# Substitutions in a nanobody against a bacterial response regulator

Our target was a bacterial response regulator transcription factor.

Target sequence: MTRLLLLDDERVNGELLKLSLEMDGYTVTLCPGLSHARAAITADVSAFIIDHYLGQGETGLELLQEIRQGQTAAAPDSFVIVTSGDDRREEEALASGANMFLLKPFSPLKLSESIHQHLASSS

Starting nanobody, numbered sequentially along the chain: QVQLQESGGGLVQAGGSLRLSCAASGTLSGLLAMGWYRQAPGKEREFVATIFINGGILYADSVKGRFTISRDNAKNTVYLQMNSLKPEDTAVYYCAVILLPREPYGGPEYYWGQGTQVTVSS

Folding the sequences together gives this model.
Amino acid sequence: MTRLLLLDDERVNGELLKLSLEMDGYTVTLCPGLSHARAAITADVSAFIIDHYLGQGETGLELLQEIRQGQTAAAPDSFVIVTSGDDRREEEALASGANMFLLKPFSPLKLSESIHQHLASSS
Amino acid sequence: QVQLQESGGGLVQAGGSLRLSCAASGTLSGLLAMGWYRQAPGKEREFVATIFINGGILYADSVKGRFTISRDNAKNTVYLQMNSLKPEDTAVYYCAVILLPREPYGGPEYYWGQGTQVTVSS
Repeated sequence: MTRLLLLDDERVNGELLKLSLEMDGYTVTLCPGLSHARAAITADVSAFIIDHYLGQGETGLELLQEIRQGQTAAAPDSFVIVTSGDDRREEEALASGANMFLLKPFSPLKLSESIHQHLASSS
Repeated sequence: QVQLQESGGGLVQAGGSLRLSCAASGTLSGLLAMGWYRQAPGKEREFVATIFINGGILYADSVKGRFTISRDNAKNTVYLQMNSLKPEDTAVYYCAVILLPREPYGGPEYYWGQGTQVTVSS
């Protein structure tokens, strides 16, 4: 069973994405903020989908940096997709170590396909 | 292709109740959720309540405990029971139907009703 962690503070959007990914057979842990995400990370999370803007001055790049620095239970080279409604954030996300950037709005099909392609290539 | 017909708005005194209905018709392939949003004059549209196809329900904090969303699957109709209404609930209420995108490049597709006015007098 492929486990995903989804970090998105927009409750309706997060639930829609979770529902769509679960229809494709993933197990999804939806986290509305950094504290929830930090508590929910396990070593068996296969991919992370992290919203860049989380409100209150917090960004998803904080979690990405923690993962890359070995500060979580996740492998430092975990597959991380950063999402944003602002295309100006793409260079920053990739420079921070994201594997991929998706501009909102994006298709749940495109998201699922990207995850499948990564997982197929890493086996 | 999706048609939404809202009803049930009106004028009510504070503390009163209203029930909104929204009947959906047309092509509903890929339905993810049905819900309600509202927009007060001079404000942005805000989330009120959503019922997801898997049965999950989400409410805005400002309406929890006072509003109840429900769905009649046979009629493709969503309801919003609004109790203990406050003047702050005054707004145009919009039904929303949310579908999976048919195009691989877009996000979830929102379809909106025409809106129904709810006015809560003090």

Every structure and binding outcome here comes from prediction, and none from measurement.

## F52L and G106A

Scoring of F52L with G106A placed the first candidate about level in predicted binding with our reference, the starting nanobody, which we kept. In CDR2, F52 had rested against the target's helical E15 and L16, whereas leucine only grazed them. In CDR3, alanine preserved the backbone hydrogen bond from position 106 to target S107. Other contacts came and went, so the tie may have concealed offsetting effects.

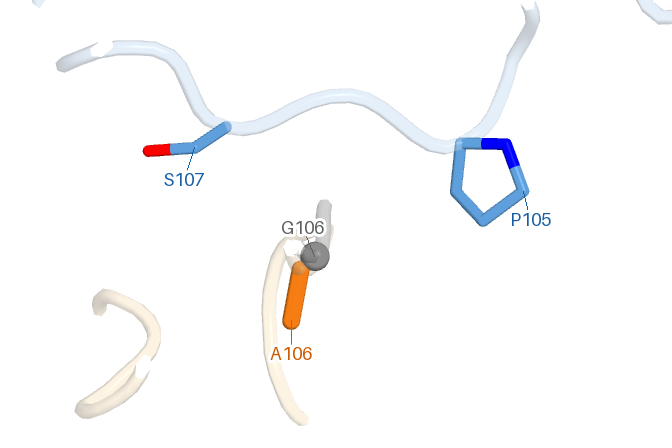
G106A is shown near target P105 and S107, with the old side chain gray, the new one orange and target residues blue. Only one of the repeated predictions is pictured each time, with dashes for its possible hydrogen bonds; some don't hold up in repeat predictions, and the text doesn't count them.

## F52W

Predicted binding strength for F52W seemed far lower than for the reference. The candidate could not be placed reliably on the target, leaving no new contacts to inspect. Perhaps tryptophan's larger ring did not fit where phenylalanine met target E15 and L16.

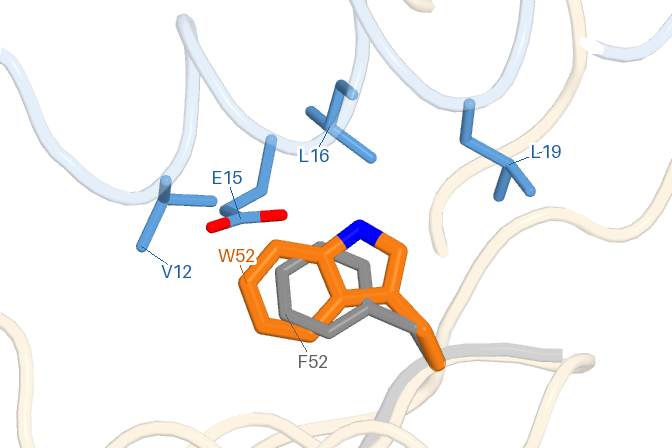
F52W is laid onto the earlier design's pose beside target V12, E15, L16 and L19.

## F52V

The binder was next altered by F52V, and its predicted grip loosened. Again the binding position was uncertain. A short, branched valine plausibly lacked the reach to cover target E15 and L16.

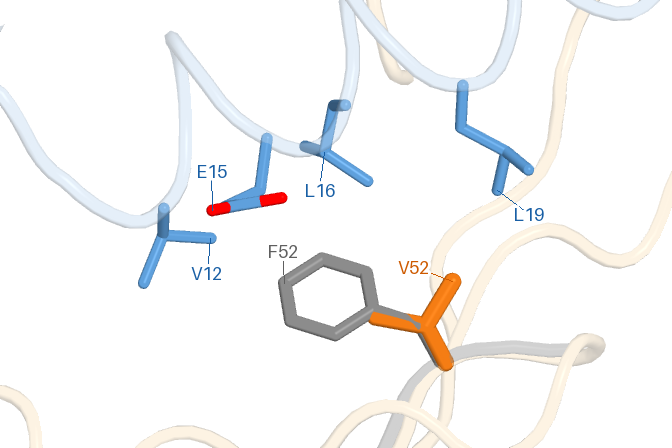
F52V is laid onto the earlier design's pose beside target V12, E15, L16 and L19.

## L58Y and G106V

Scoring put L58Y with G106V below the reference in predicted binding. L58, in CDR2, had lain against target R11 and V12, while G106 bonded to target S107. Both replacements added bulk, but with no dependable model of the complex, we could not tell which mattered.

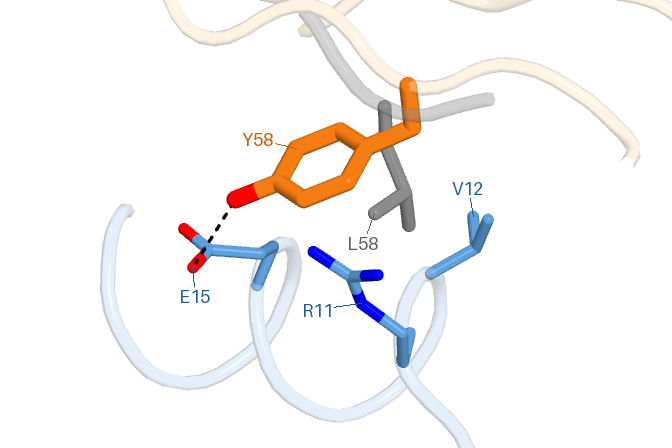
L58Y is shown with target R11, V12 and E15.

## F52T and L100T

Computed binding for F52T with L100T seemed far weaker than for the reference, and no trustworthy pose emerged. Small, polar threonines replaced both the ring against target E15 and L16 and a CDR3 leucine that skimmed target S20 and M23. Losing hydrophobic surface at either site could have contributed.

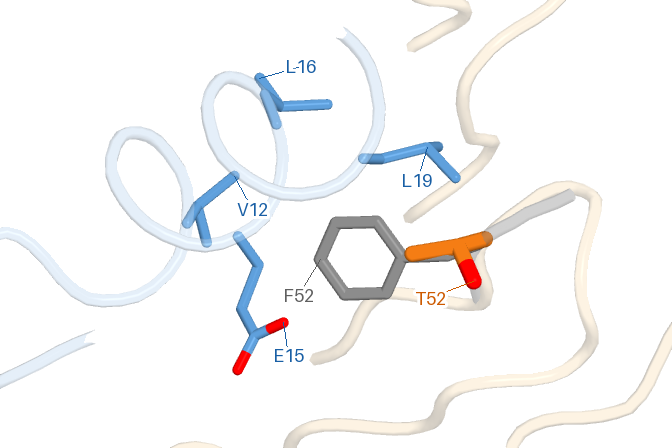
F52T is laid onto the earlier design's pose beside target V12, E15, L16 and L19.

## L100F

The binder was altered by L100F alone. Its predicted grip tightened, and this candidate became the reference. Where leucine had made only glancing contact, phenylalanine settled against target S20, P108 and L109. Nearby, binder R102 gained a salt bridge to target D24 and contact with target L109, although binder P101 let go of target P108. The broad ring probably filled space that leucine had left open.

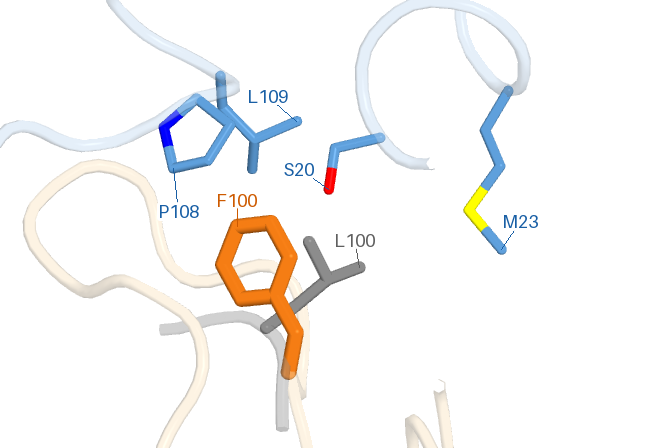
L100F is shown with target S20, M23, P108 and L109.

## A33V and P104T

Scoring placed A33V with P104T far below the reference in predicted binding, without a reliable pose. A33, in CDR1, had brushed target L16, and the backbone of P104, in CDR3, had hydrogen-bonded to target S107. Valine may have crowded the interface, or losing proline may have relaxed the loop; the pair did not let us decide.

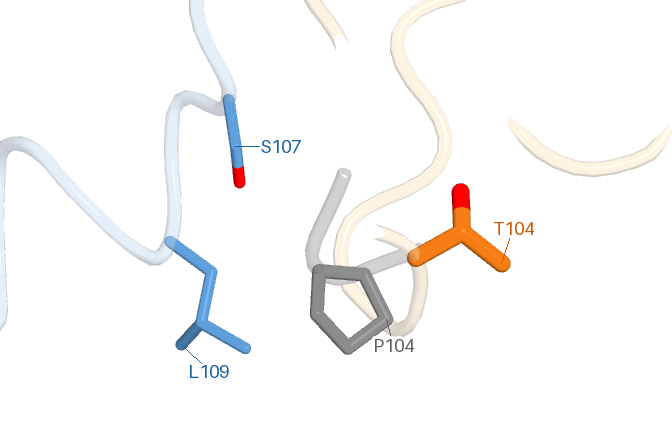
P104T is shown with target S107 and L109.

## Y105P and P108F

Predicted binding strength for Y105P with P108F, both in the binder's CDR3, seemed higher, and we carried both forward. Binder P108 had touched target L16 and P108; phenylalanine kept those contacts and reached target L17 too. Position 105 stayed peripheral, trading a light touch on target S107 for one on L109. Meanwhile, binder I53 left target L19, and binder P104 lost its bond to target S107. Wider hydrophobic coverage could explain the gain, though the new proline may also have shaped the loop.

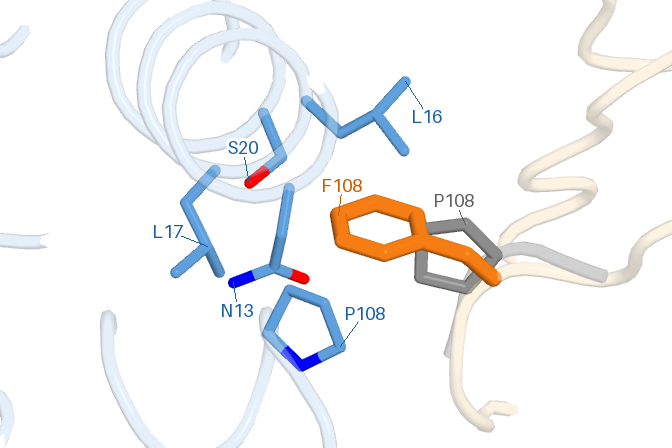
The binder's P108F is shown with target N13, L16, L17, S20 and P108.

## F52N and L58Y

The binder was altered by F52N and L58Y, and its modelled grip loosened greatly. In the reference, F52 covered target E15, L16 and L19, while L58 met target R11, V12 and E15. The candidate's placement was unresolved. Polar asparagine would seem a poor partner for those leucines, but the tyrosine might also have been responsible.

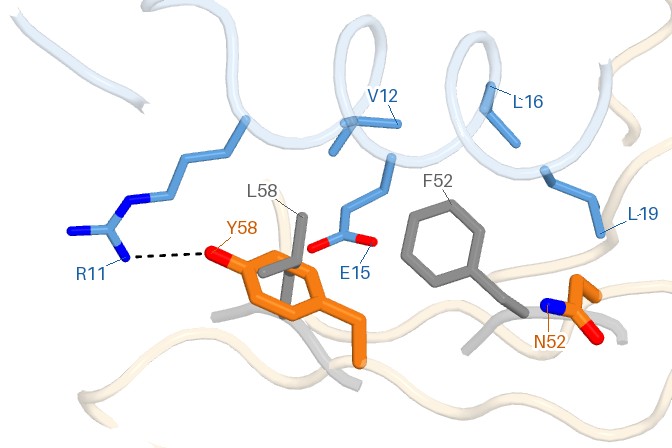
F52N and L58Y are shown with target R11, V12, E15, L16 and L19.

## N54V

Scoring of N54V placed it below the reference in predicted binding. This CDR2 position leaned on target L19 both before and after, so the contacts did not explain the decline. Offering a hydrophobic partner to a leucine was no guarantee of improvement.

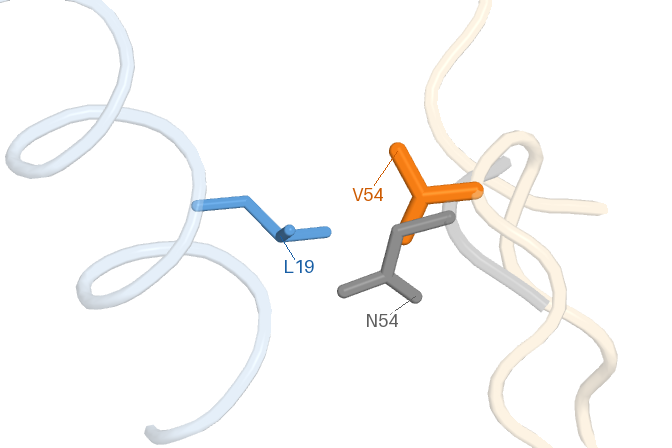
N54V is shown with target L19.

## G106Q

Predicted affinity for G106Q seemed lower than for the reference. Glycine's backbone hydrogen bond to target S107 disappeared, and glutamine only brushed target S107 and P108. Since the earlier alanine had preserved a bond there, the longer side chain may have pushed the backbone out of position.

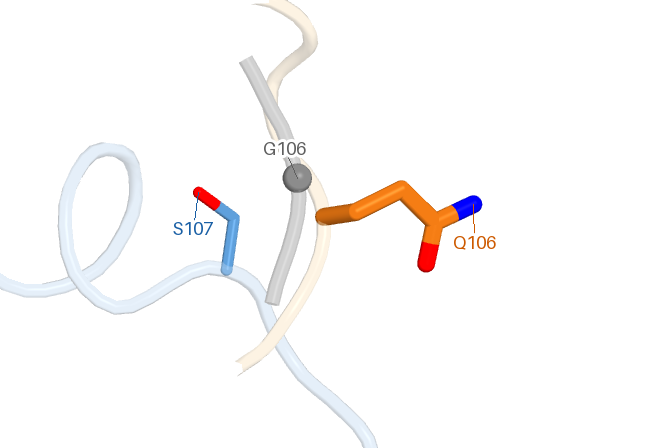
G106Q is shown with target S107.

## L32M and G56K

The binder was altered by L32M and G56K, which tightened its predicted grip and gave us a new reference. In CDR1, L32 had contacted target L16; the longer, flexible methionine extended to target L19 and M23 as well. In CDR2, G56 had lacked a steady partner, whereas lysine lay against target E15 and formed a salt bridge with it. Binder P105 also gained a backbone hydrogen bond to target S107. Both hydrophobic reach and charge pairing may have helped, but neither was tested alone.

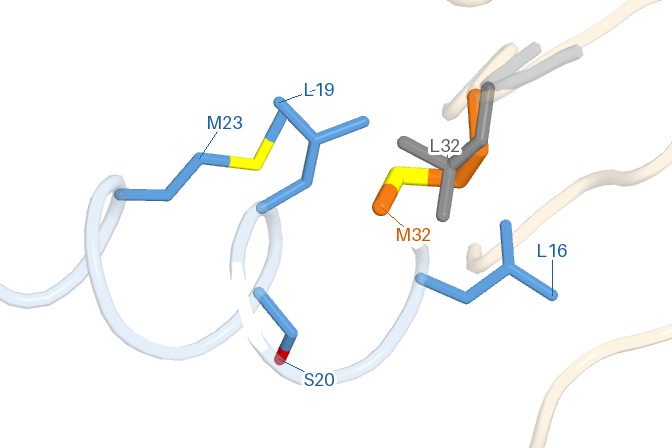
L32M is shown with target L16, L19, S20 and M23.

## F52V and F108T

Scoring put F52V with F108T below the reference in predicted binding. F52 had spanned target V12, E15, L16 and L19, and valine retained only L16. F108 had covered target L16, L17, S20 and P108, whereas threonine hydrogen-bonded to target N13 instead. Binder F100 picked up target L16 and L17 but lost L109. The new contacts apparently could not make up for removing both rings.

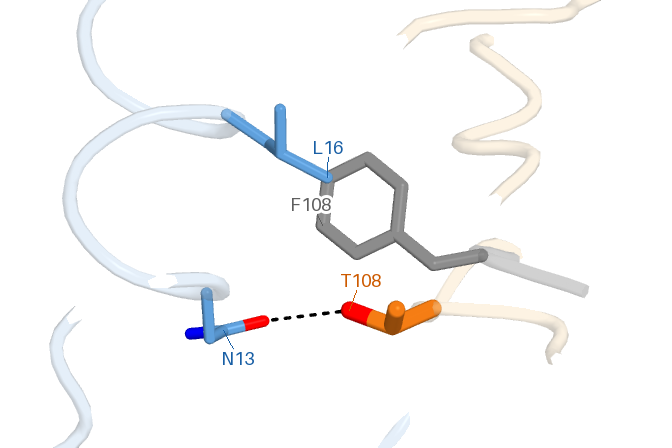
F108T is shown with target N13 and L16, with the old binder laid onto the new pose.

## M32Y and F100V

Computed binding for M32Y with F100V seemed weaker than for the reference. Tyrosine kept methionine's contacts and added target S20, including a hydrogen bond. Valine, however, gave up the ring's hold on target S20, P108 and L109, merely grazing P108. Binder R102 lost its salt bridge to target D24, and binder P105 and G106 lost their bonds to target S107. Those losses suggested valine was the costly substitution, though we could not separate the two.

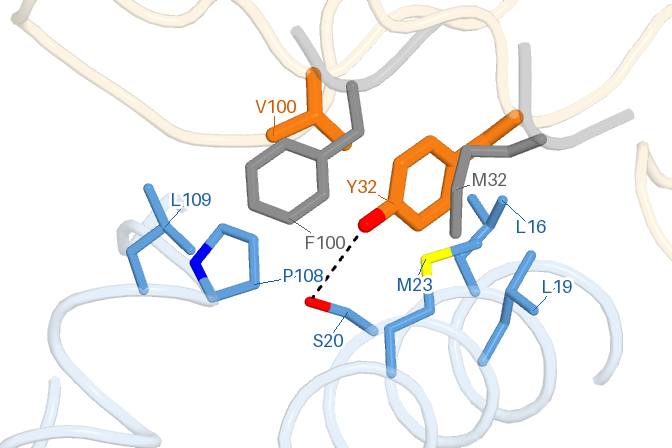
M32Y and F100V are shown with target L16, L19, S20, M23, P108 and L109.

## T50L and G106A

The binder was altered by T50L and G106A. Its predicted grip tightened, and we kept both. In CDR2, threonine had scarcely reached target V12, while leucine sat against it. Alanine retained the backbone bond to target S107 and added contact with target L109. Binder F52 lost target V12, and binder P105 lost its bond to target S107. The added nonpolar contacts plausibly outweighed these losses. G106A had appeared in the earlier tie, but with a different partner and background, so its own contribution remained unknown.

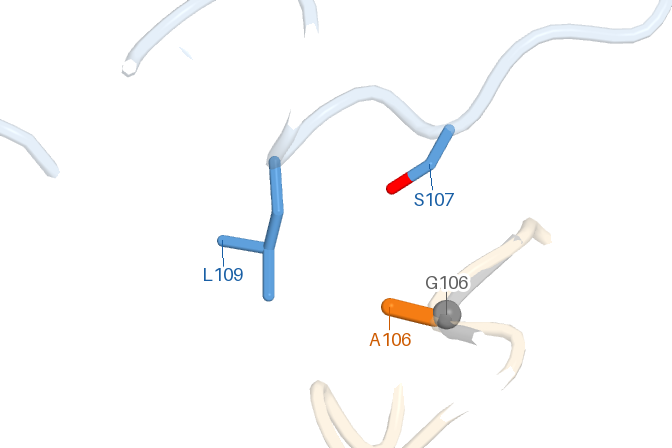
G106A is shown with target S107 and L109.

## What this target wants

That last candidate was the best overall, carrying L32M, T50L, G56K, L100F, Y105P, G106A and P108F. It was predicted to bind far better than the starting nanobody, with a confidently modelled interface.

Final sequence: QVQLQESGGGLVQAGGSLRLSCAASGTLSGLMAMGWYRQAPGKEREFVALIFINGKILYADSVKGRFTISRDNAKNTVYLQMNSLKPEDTAVYYCAVILFPREPPAGFEYYWGQGTQVTVSS

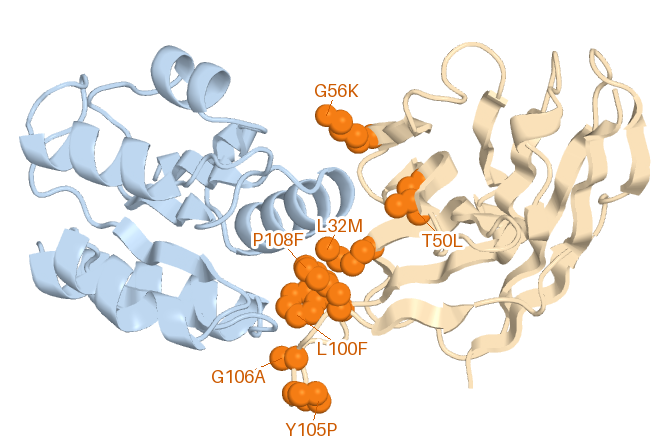
The final complex shows the target in pale blue, the binder in pale orange and side chains that differ from the start as orange spheres.

So, what did the predictions favor? Chiefly, broad hydrophobic coverage of the target's helices. Binder F52 covered target E15, L16 and L19; F100 met target S20, P108 and L109; and F108 met target L16, L17, S20 and P108. Around these rings, binder M32 reached target L19, S20 and M23, I98 met target L16, and F47, L50 and L58 gathered at target V12.

The favored design also paired opposite charges: binder K56 with target E15, D61 with target R11, and R102 with target D24. A small residue at binder position 106, glycine or alanine, allowed the backbone bond to target S107.

The predictions argued against tryptophan or valine at binder position 52, valine at 54 and glutamine at 106. Candidates with tyrosine at 58, with A33V plus P104T, or with small or polar replacements at 52, 100 or 108 also fared worse, though paired substitutions left the individual causes uncertain. Overall, the models favored side chains sized to each patch, with the backbone link to target S107 preserved.